Researcher: What is the target, and where is the site?

Modeller: It is the regulatory protein ArsR from Thermotogaceae, possibly just one domain of it. The site is a mostly helical surface.

Researcher: The target sequence is: MKAKNICDINKIHTKKIQKALQNLPSETEINEMSVLFSTLSDQTRLKILYALLSQQLCGCDLAKITLVSKSAVSHQMRILKMTKLVKAKRVGKQVFYSIADEHVKQILLMALSHVREEEK

The starting design, a 72-residue minibinder, is: MSEEEKIYEEYFELFDEAQEAVEELREKNKITDEGLSEFLKMMGALINGDNWEEYLEEVKKFLEAARRALAS

A model of the two together, with the target as the first chain:
Amino acid sequence: MKAKNICDINKIHTKKIQKALQNLPSETEINEMSVLFSTLSDQTRLKILYALLSQQLCGCDLAKITLVSKSAVSHQMRILKMTKLVKAKRVGKQVFYSIADEHVKQILLMALSHVREEEK
Amino acid sequence: MSEEEKIYEEYFELFDEAQEAVEELREKNKITDEGLSEFLKMMGALINGDNWEEYLEEVKKFLEAARRALAS
């Protein structure tokens, strides 16, 4: 006669699951982060963002740096503004772009630091 | 400018207006999680270039509803 198993799988996981759920970001926050990372996953947009880390630049400068057309840069800048990764400032007839805030800068720096990390 | 580019530019302008309305609604605590999720899905489609034309009428309806909520 087999002895009855004394452990309930639900009982074993309850505390870990409750703690995980307690610390989970809201559905809205998850959706916003998903948009953020989708926006960052494009090579042209990354080149723009890293060029803007040290200085503000106009669209003409960005086109020269990224080697794409001015209209392609304009398209990318609209996406980057929409997702709050860059901001624009008009100075006379020119528009200058910069990184939106310090948190965006830190995300970019941390991502680059991680990629540059050597194993060993 | 091609016809497709003109439609794309119109979509961006509507989306910019919708985003401003959403930001205002969020500040006033007048947008539900479902409303924000709907907006974010439309933004994702625009970012990825996927089926954005299918969302044009939805963006217009969303903007109208958002403006009504702000006026109330």

Modeller: All structures and outcomes here are computed predictions, untested by experiment. The starting design has no reliable placement on the target.

Researcher: The first step is F12M with S37N. Would the binder lose grip?

Modeller: No, its predicted grip tightens. A defined pose appears, with M12 on binder helix 1 against the target's R78, and N37 on helix 2 hydrogen bonding to target T28 and N31. Either substitution could be responsible. Both carry forward, as each step builds on the best design so far.

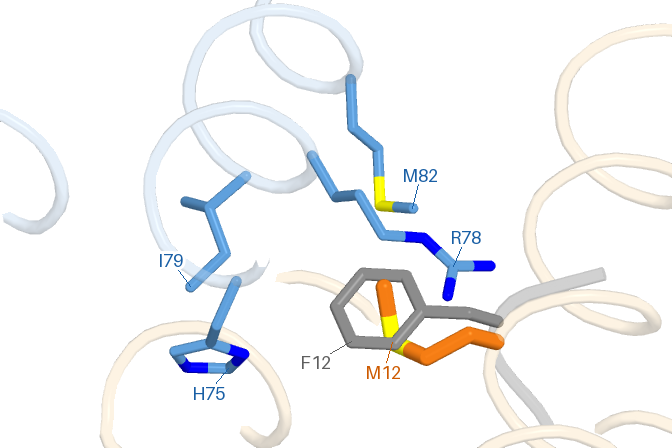
F12M is shown with the old side chain gray, the new one orange, and target H75, R78, I79 and M82 blue. Dashes in these pictures mark polar contacts in a single prediction; the text follows the consensus of the predictions, so the two can differ.

Researcher: If the binder carried E23K and I47L, would binding get stronger?

Modeller: No, it is predicted to weaken sharply, so neither stays. Binder E23 forms a salt bridge with target K84, and binder I47 rests on target S38 and T83. The variant has no dependable pose. Charge repulsion or leucine's different branching could explain that.

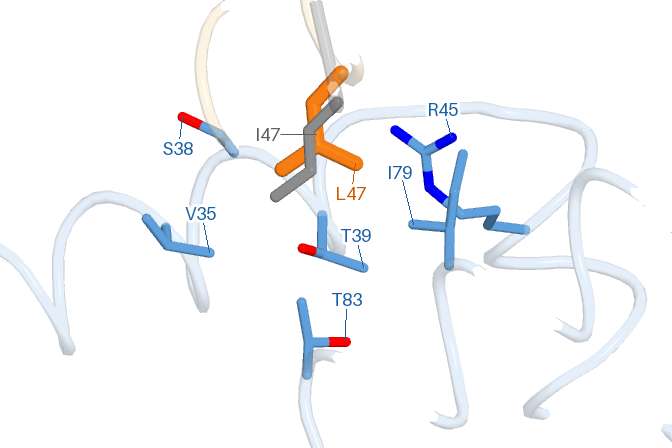
I47L is shown with target S38, T39 and T83.

Researcher: What would you expect from M12Q with R26N?

Modeller: Expect much weaker binding, so both are dropped. They replace the methionine against target R78 and the arginine paired with target E32, and the placement becomes uncertain. Glutamine is more polar than methionine, and asparagine cannot form a salt bridge.

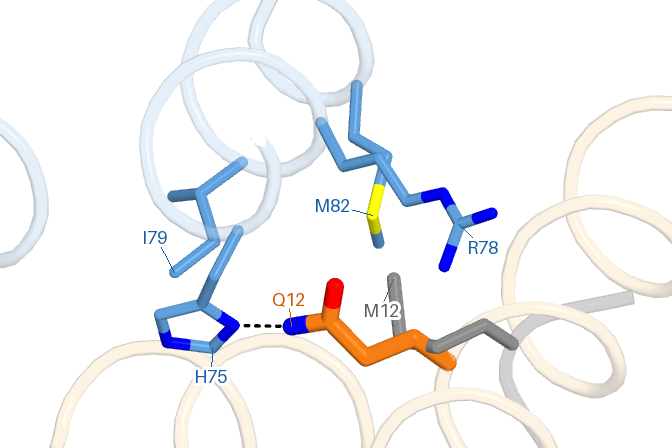
M12Q is shown with target H75, R78, I79 and M82.

Researcher: Should D16E be avoided?

Modeller: No, it boosts predicted binding and is kept. This helix 1 residue retains its salt bridge to target R78 and now also touches target M82. Glutamate's extra carbon probably supplies the reach.

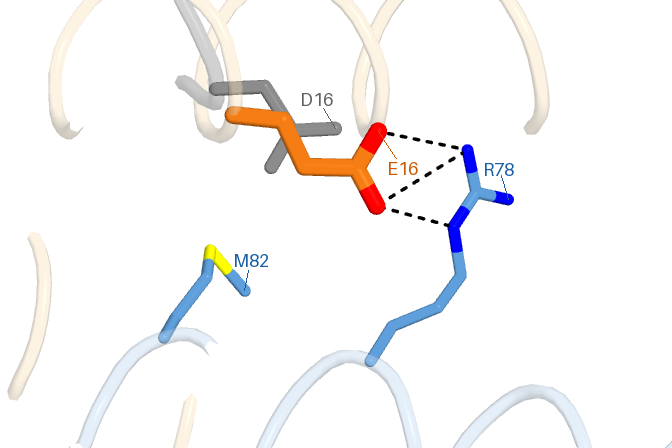
D16E is shown with target R78 and M82.

Researcher: Would L40F with I47V loosen the grip?

Modeller: No, the modelled grip tightens, and both stay. On helix 2, F40 keeps leucine's contacts with target N31, E32 and V35 and adds T28. The smaller V47 keeps target S38 and T39 but leaves V35 and T83. A broad ring and a compact side chain may suit these patches, though their effects cannot be separated.

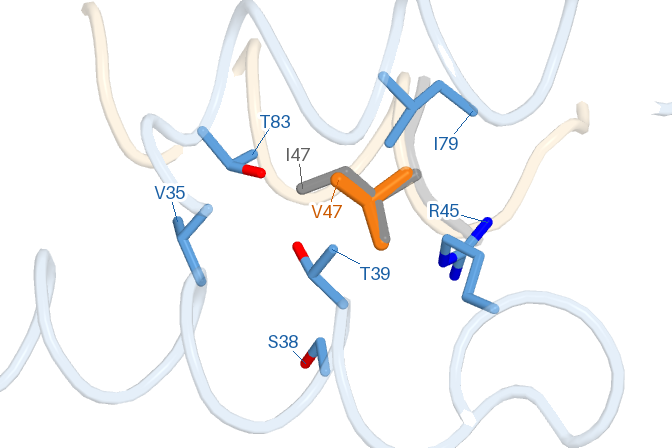
I47V is shown with target V35, S38, T39 and T83.

Researcher: Would K6R, V47I, W52F and V59A together strengthen binding?

Modeller: No, predicted binding falls steeply, and none is kept. Binder I47 meets target S38 and T39 as valine does, and the other positions have no lasting target contact before or after. These contacts leave the drop unexplained, though shrinking two hydrophobic residues on helix 3 might unsettle the binder's fold.

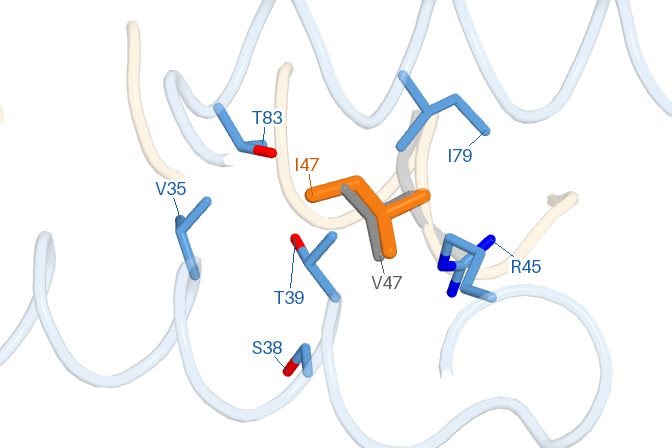
V47I is shown with target S38, T39 and I79.

Researcher: What should I expect from M12L alone?

Modeller: Expect weaker binding, so methionine stays. Both side chains touch target H75 and R78, but the hydrogen bond to H75 passes from binder Y8 to E9, and binder E23 stops packing against target K84. Flexible, unbranched methionine may fit this surface better.

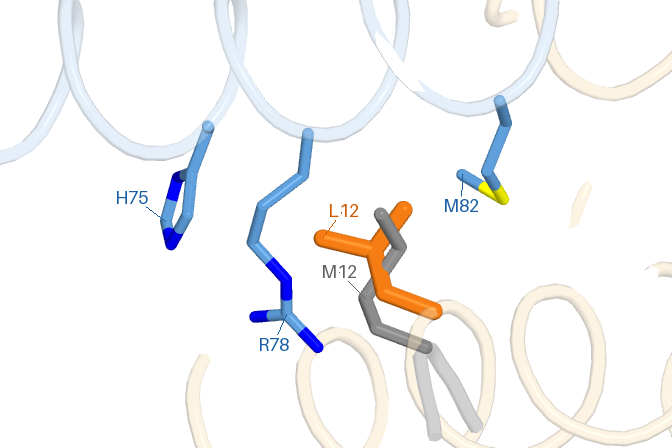
M12L is shown with target H75, R78 and M82.

Researcher: Should F15M with N51G be avoided?

Modeller: No, predicted binding improves, and both carry forward. Binder M15 only grazes target M82, where phenylalanine lies against it, and loop position 51 has no steady target contact either way. Meanwhile, binder M12 gains target I79 and M82, and binder M43 gains target T83. Removing the ring may let neighbours settle, or glycine may ease the loop.

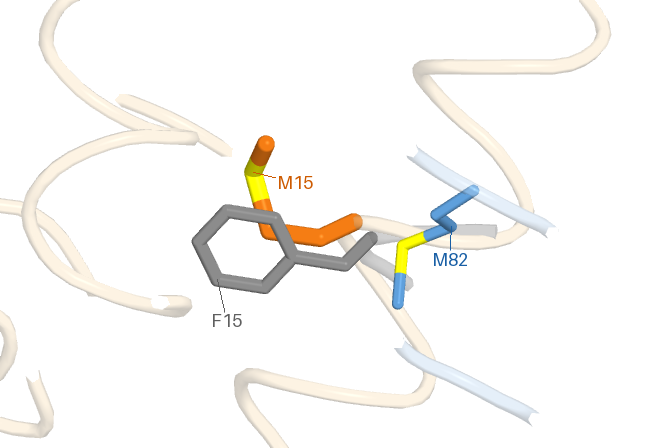
F15M is shown with target M82.

Researcher: Would a variant with D33Y and L46I lose grip?

Modeller: Yes, its predicted grip loosens greatly, so it is set aside. On helix 2, position 33 still just brushes target T28, and 46 still meets target M82. Binder M12 loses target I79, but that hardly explains so large a drop.

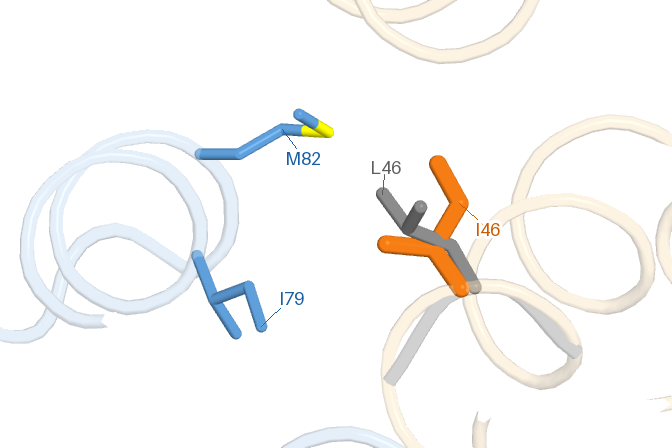
L46I is shown with target I79 and M82.

Researcher: If it carried Y8F, M12L, Q19F and V47I, would it bind more strongly?

Modeller: No, modelled binding is far weaker, and all are discarded. Binder F8 stays against target H75, F19 adds target T83 to M82, and I47 trades target T39 for I79. Binder L12 gains target H75 but loses I79 and M82. That leucine is already unfavourable alone, so it plausibly contributes.

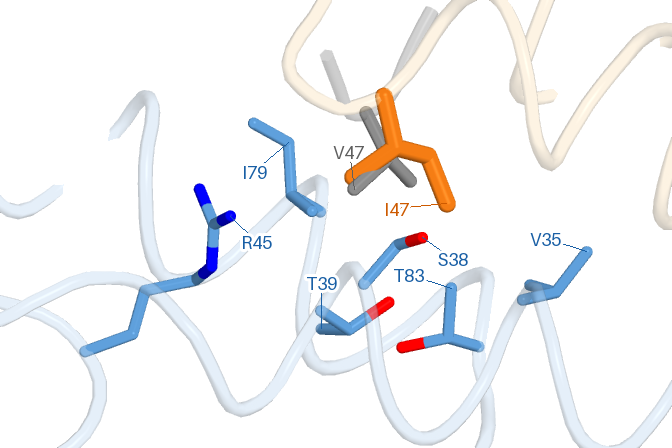
V47I is shown with target S38, T39 and I79.

Researcher: What would you expect from M15F, E16Q, F40L and G44E?

Modeller: Expect much weaker binding, so none is retained. Binder Q16 loses both the salt bridge to target R78 and the contact with M82, while binder L40 loses target T28. Those losses may outweigh F15's renewed packing against target M82 and E44's new hydrogen bonds to target S34 and S38.

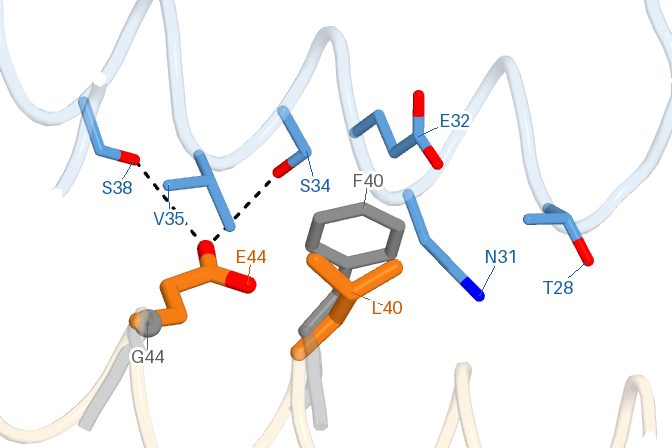
F40L and G44E are shown with target T28, N31, E32, S34, V35 and S38.

Researcher: Should G44I with V47Q be avoided?

Modeller: Yes, predicted binding drops, and the pair is left out. Binder I44 rests on target V35, which glycine only skims, and Q47 adds hydrogen bonds to target S38 and T39. However, binder M12 loses target I79 and M82, and F40 loses target T28. Extra bulk on helix 2 may disturb packing elsewhere.

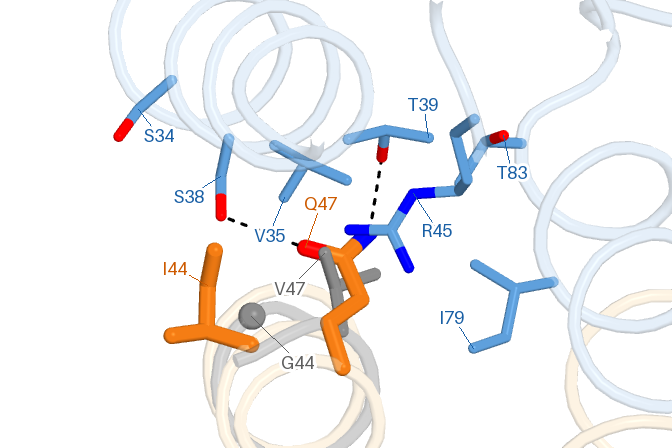
V47Q and G44I are shown with target V35, S38 and T39.

Researcher: Would E9K with F40W cost grip?

Modeller: Yes, a great deal in the prediction, so neither stays. On helix 1, K9 loses glutamate's salt bridge to target R78, as a charge reversal would suggest. Binder W40 keeps target N31, E32 and V35 but loses T28, and the salt bridge from binder R26 to target E32 also disappears.

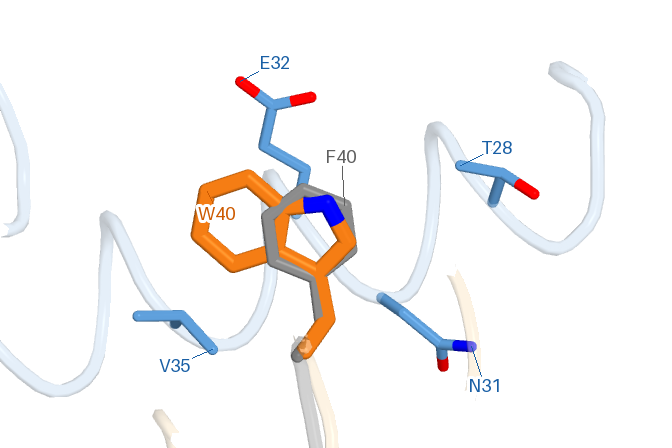
F40W is shown with target T28, N31, E32 and V35.

Researcher: Would binding get stronger with K6R, Q19S, M43L and G44K?

Modeller: Yes, it is predicted to strengthen, making this the best design so far. Binder K44 hydrogen bonds to target S34, a contact glycine lacks. S19 keeps target M82, L43 keeps target V35, M82 and T83, and position 6 still has no steady contact. The new bond may help, but this step doesn't isolate it.

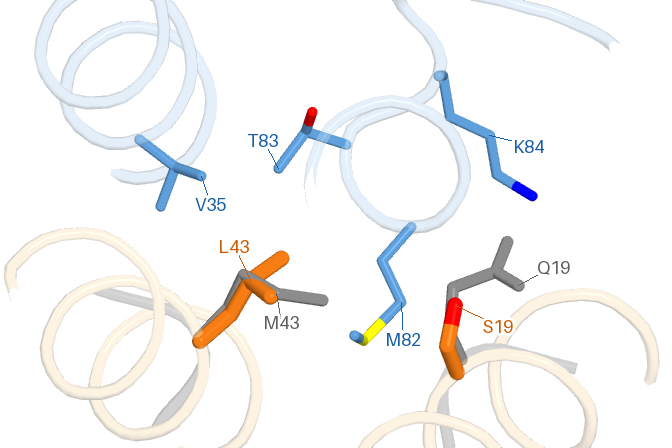
M43L and Q19S are shown with target V35, M82, T83 and K84.

Researcher: What would you expect from V47L by itself?

Modeller: Expect far weaker binding, so valine stays. Valine sits against target S38 and T39, whereas leucine leaves the binder without a reliable pose. Leucine is longer and branches farther from the backbone, so it probably fits this spot poorly.

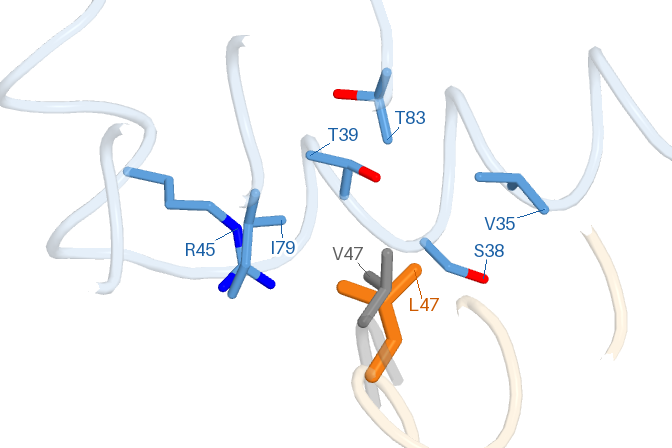
V47L is shown with target S38, T39 and R45.

Researcher: Should E9S with D33Y be avoided?

Modeller: Yes, computed binding drops sharply, and both are rejected. Binder S9 loses the salt bridge to target R78, and Y33 loses aspartate's faint contact with target T28. The missing charge is a plausible cause, although D33Y also appears in an earlier large drop.

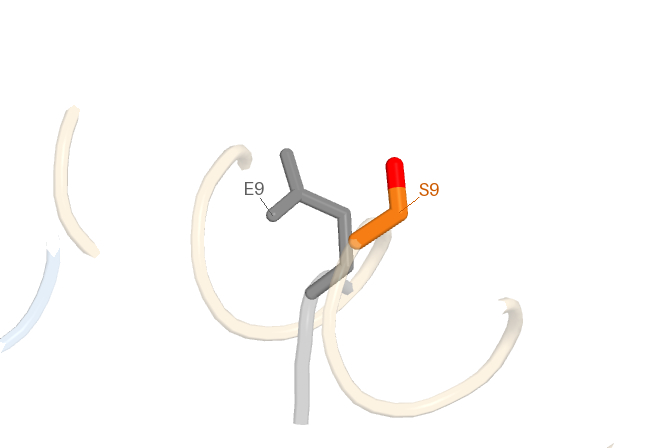
E9S is shown with the old binder laid onto the new pose and no target residue close enough to draw.

Researcher: Would E17Q with E20D loosen the grip?

Modeller: No, the predicted grip stays about the same. Neither helix 1 position makes steady target contact before or after, which probably explains it. The best design so far is unchanged.

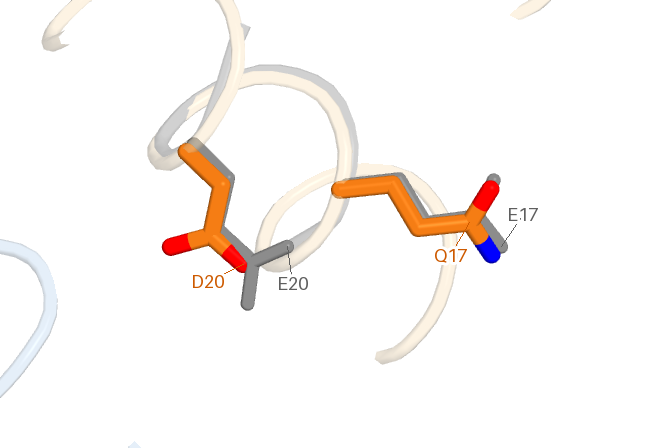
E17Q and E20D are shown with no target residue near enough to draw.

Researcher: If the binder carried E9D and L43M, would binding strengthen?

Modeller: No, it is predicted to weaken greatly, so neither is adopted. Binder D9 keeps the charge but loses target R78, perhaps because it is too short. Binder M43 keeps target V35 and M82 but loses T83. The pose shifts, and binder M12 comes away from target R78 and I79.

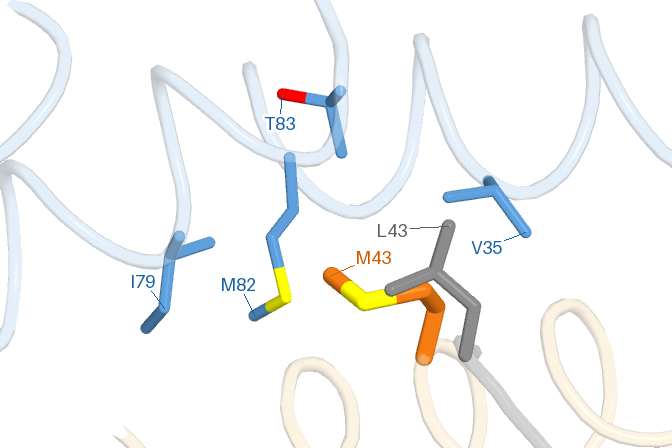
L43M is shown with target V35, I79, M82 and T83.

Researcher: What would you expect from M12K with F40R?

Modeller: Expect much weaker binding, so both are dropped. Binder M12 lies against target R78 and I79, and F40 against target N31, E32 and V35, but the variant cannot be placed with confidence. Charges probably spoil that packing, and lysine may also repel target R78.

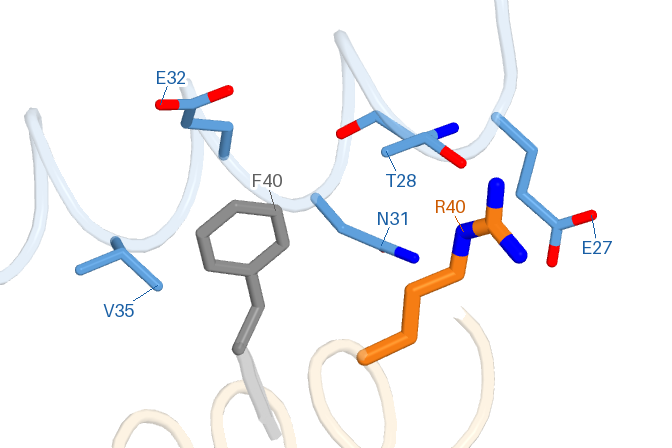
F40R is shown with the variant laid onto the earlier design's pose, beside target E27, T28, N31, E32 and V35.

Researcher: Which design is best overall?

Modeller: The one carrying K6R, F12M, F15M, D16E, Q19S, S37N, L40F, M43L, G44K, I47V and N51G. It is predicted to bind far better than the start, with a confidently modelled interface. Its sequence is: MSEEERIYEEYMELMEEASEAVEELREKNKITDEGLNEFFKMLKALVNGDGWEEYLEEVKKFLEAARRALAS

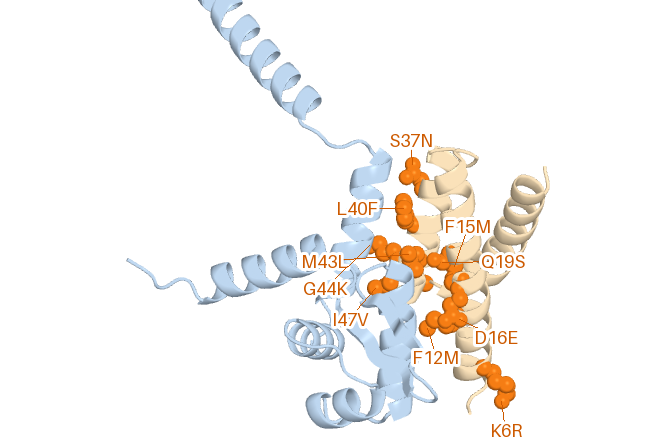
The final complex is shown with the target pale blue, the binder pale orange, and side chains that differ from the start as orange spheres.

Researcher: What does this target want from a binder?

Modeller: On helix 1, the predictions favour glutamates at 9 and 16 to reach target R78, with a flexible methionine at 12 against target R78 and I79. Binder Y8 and S19 rest on target H75 and M82, while binder E23 and R26 pair with target K84 and E32.

On helix 2, they favour asparagine at 37 for hydrogen bonds to target T28 and N31, phenylalanine at 40 across target N31, E32 and V35, and lysine at 44 reaching target S34. Leucines supply packing, at 36 against target T28 and at 43 and 46 around target M82, and a compact valine at 47 suits target S38 and T39.

The clearest evidence, from single substitutions, favours glutamate over aspartate at 16 and argues against leucine at 12 and especially 47. Less directly, the combined steps argue against breaking the salt bridges, putting polar or charged residues at 12 or 40, and adding bulk at 47.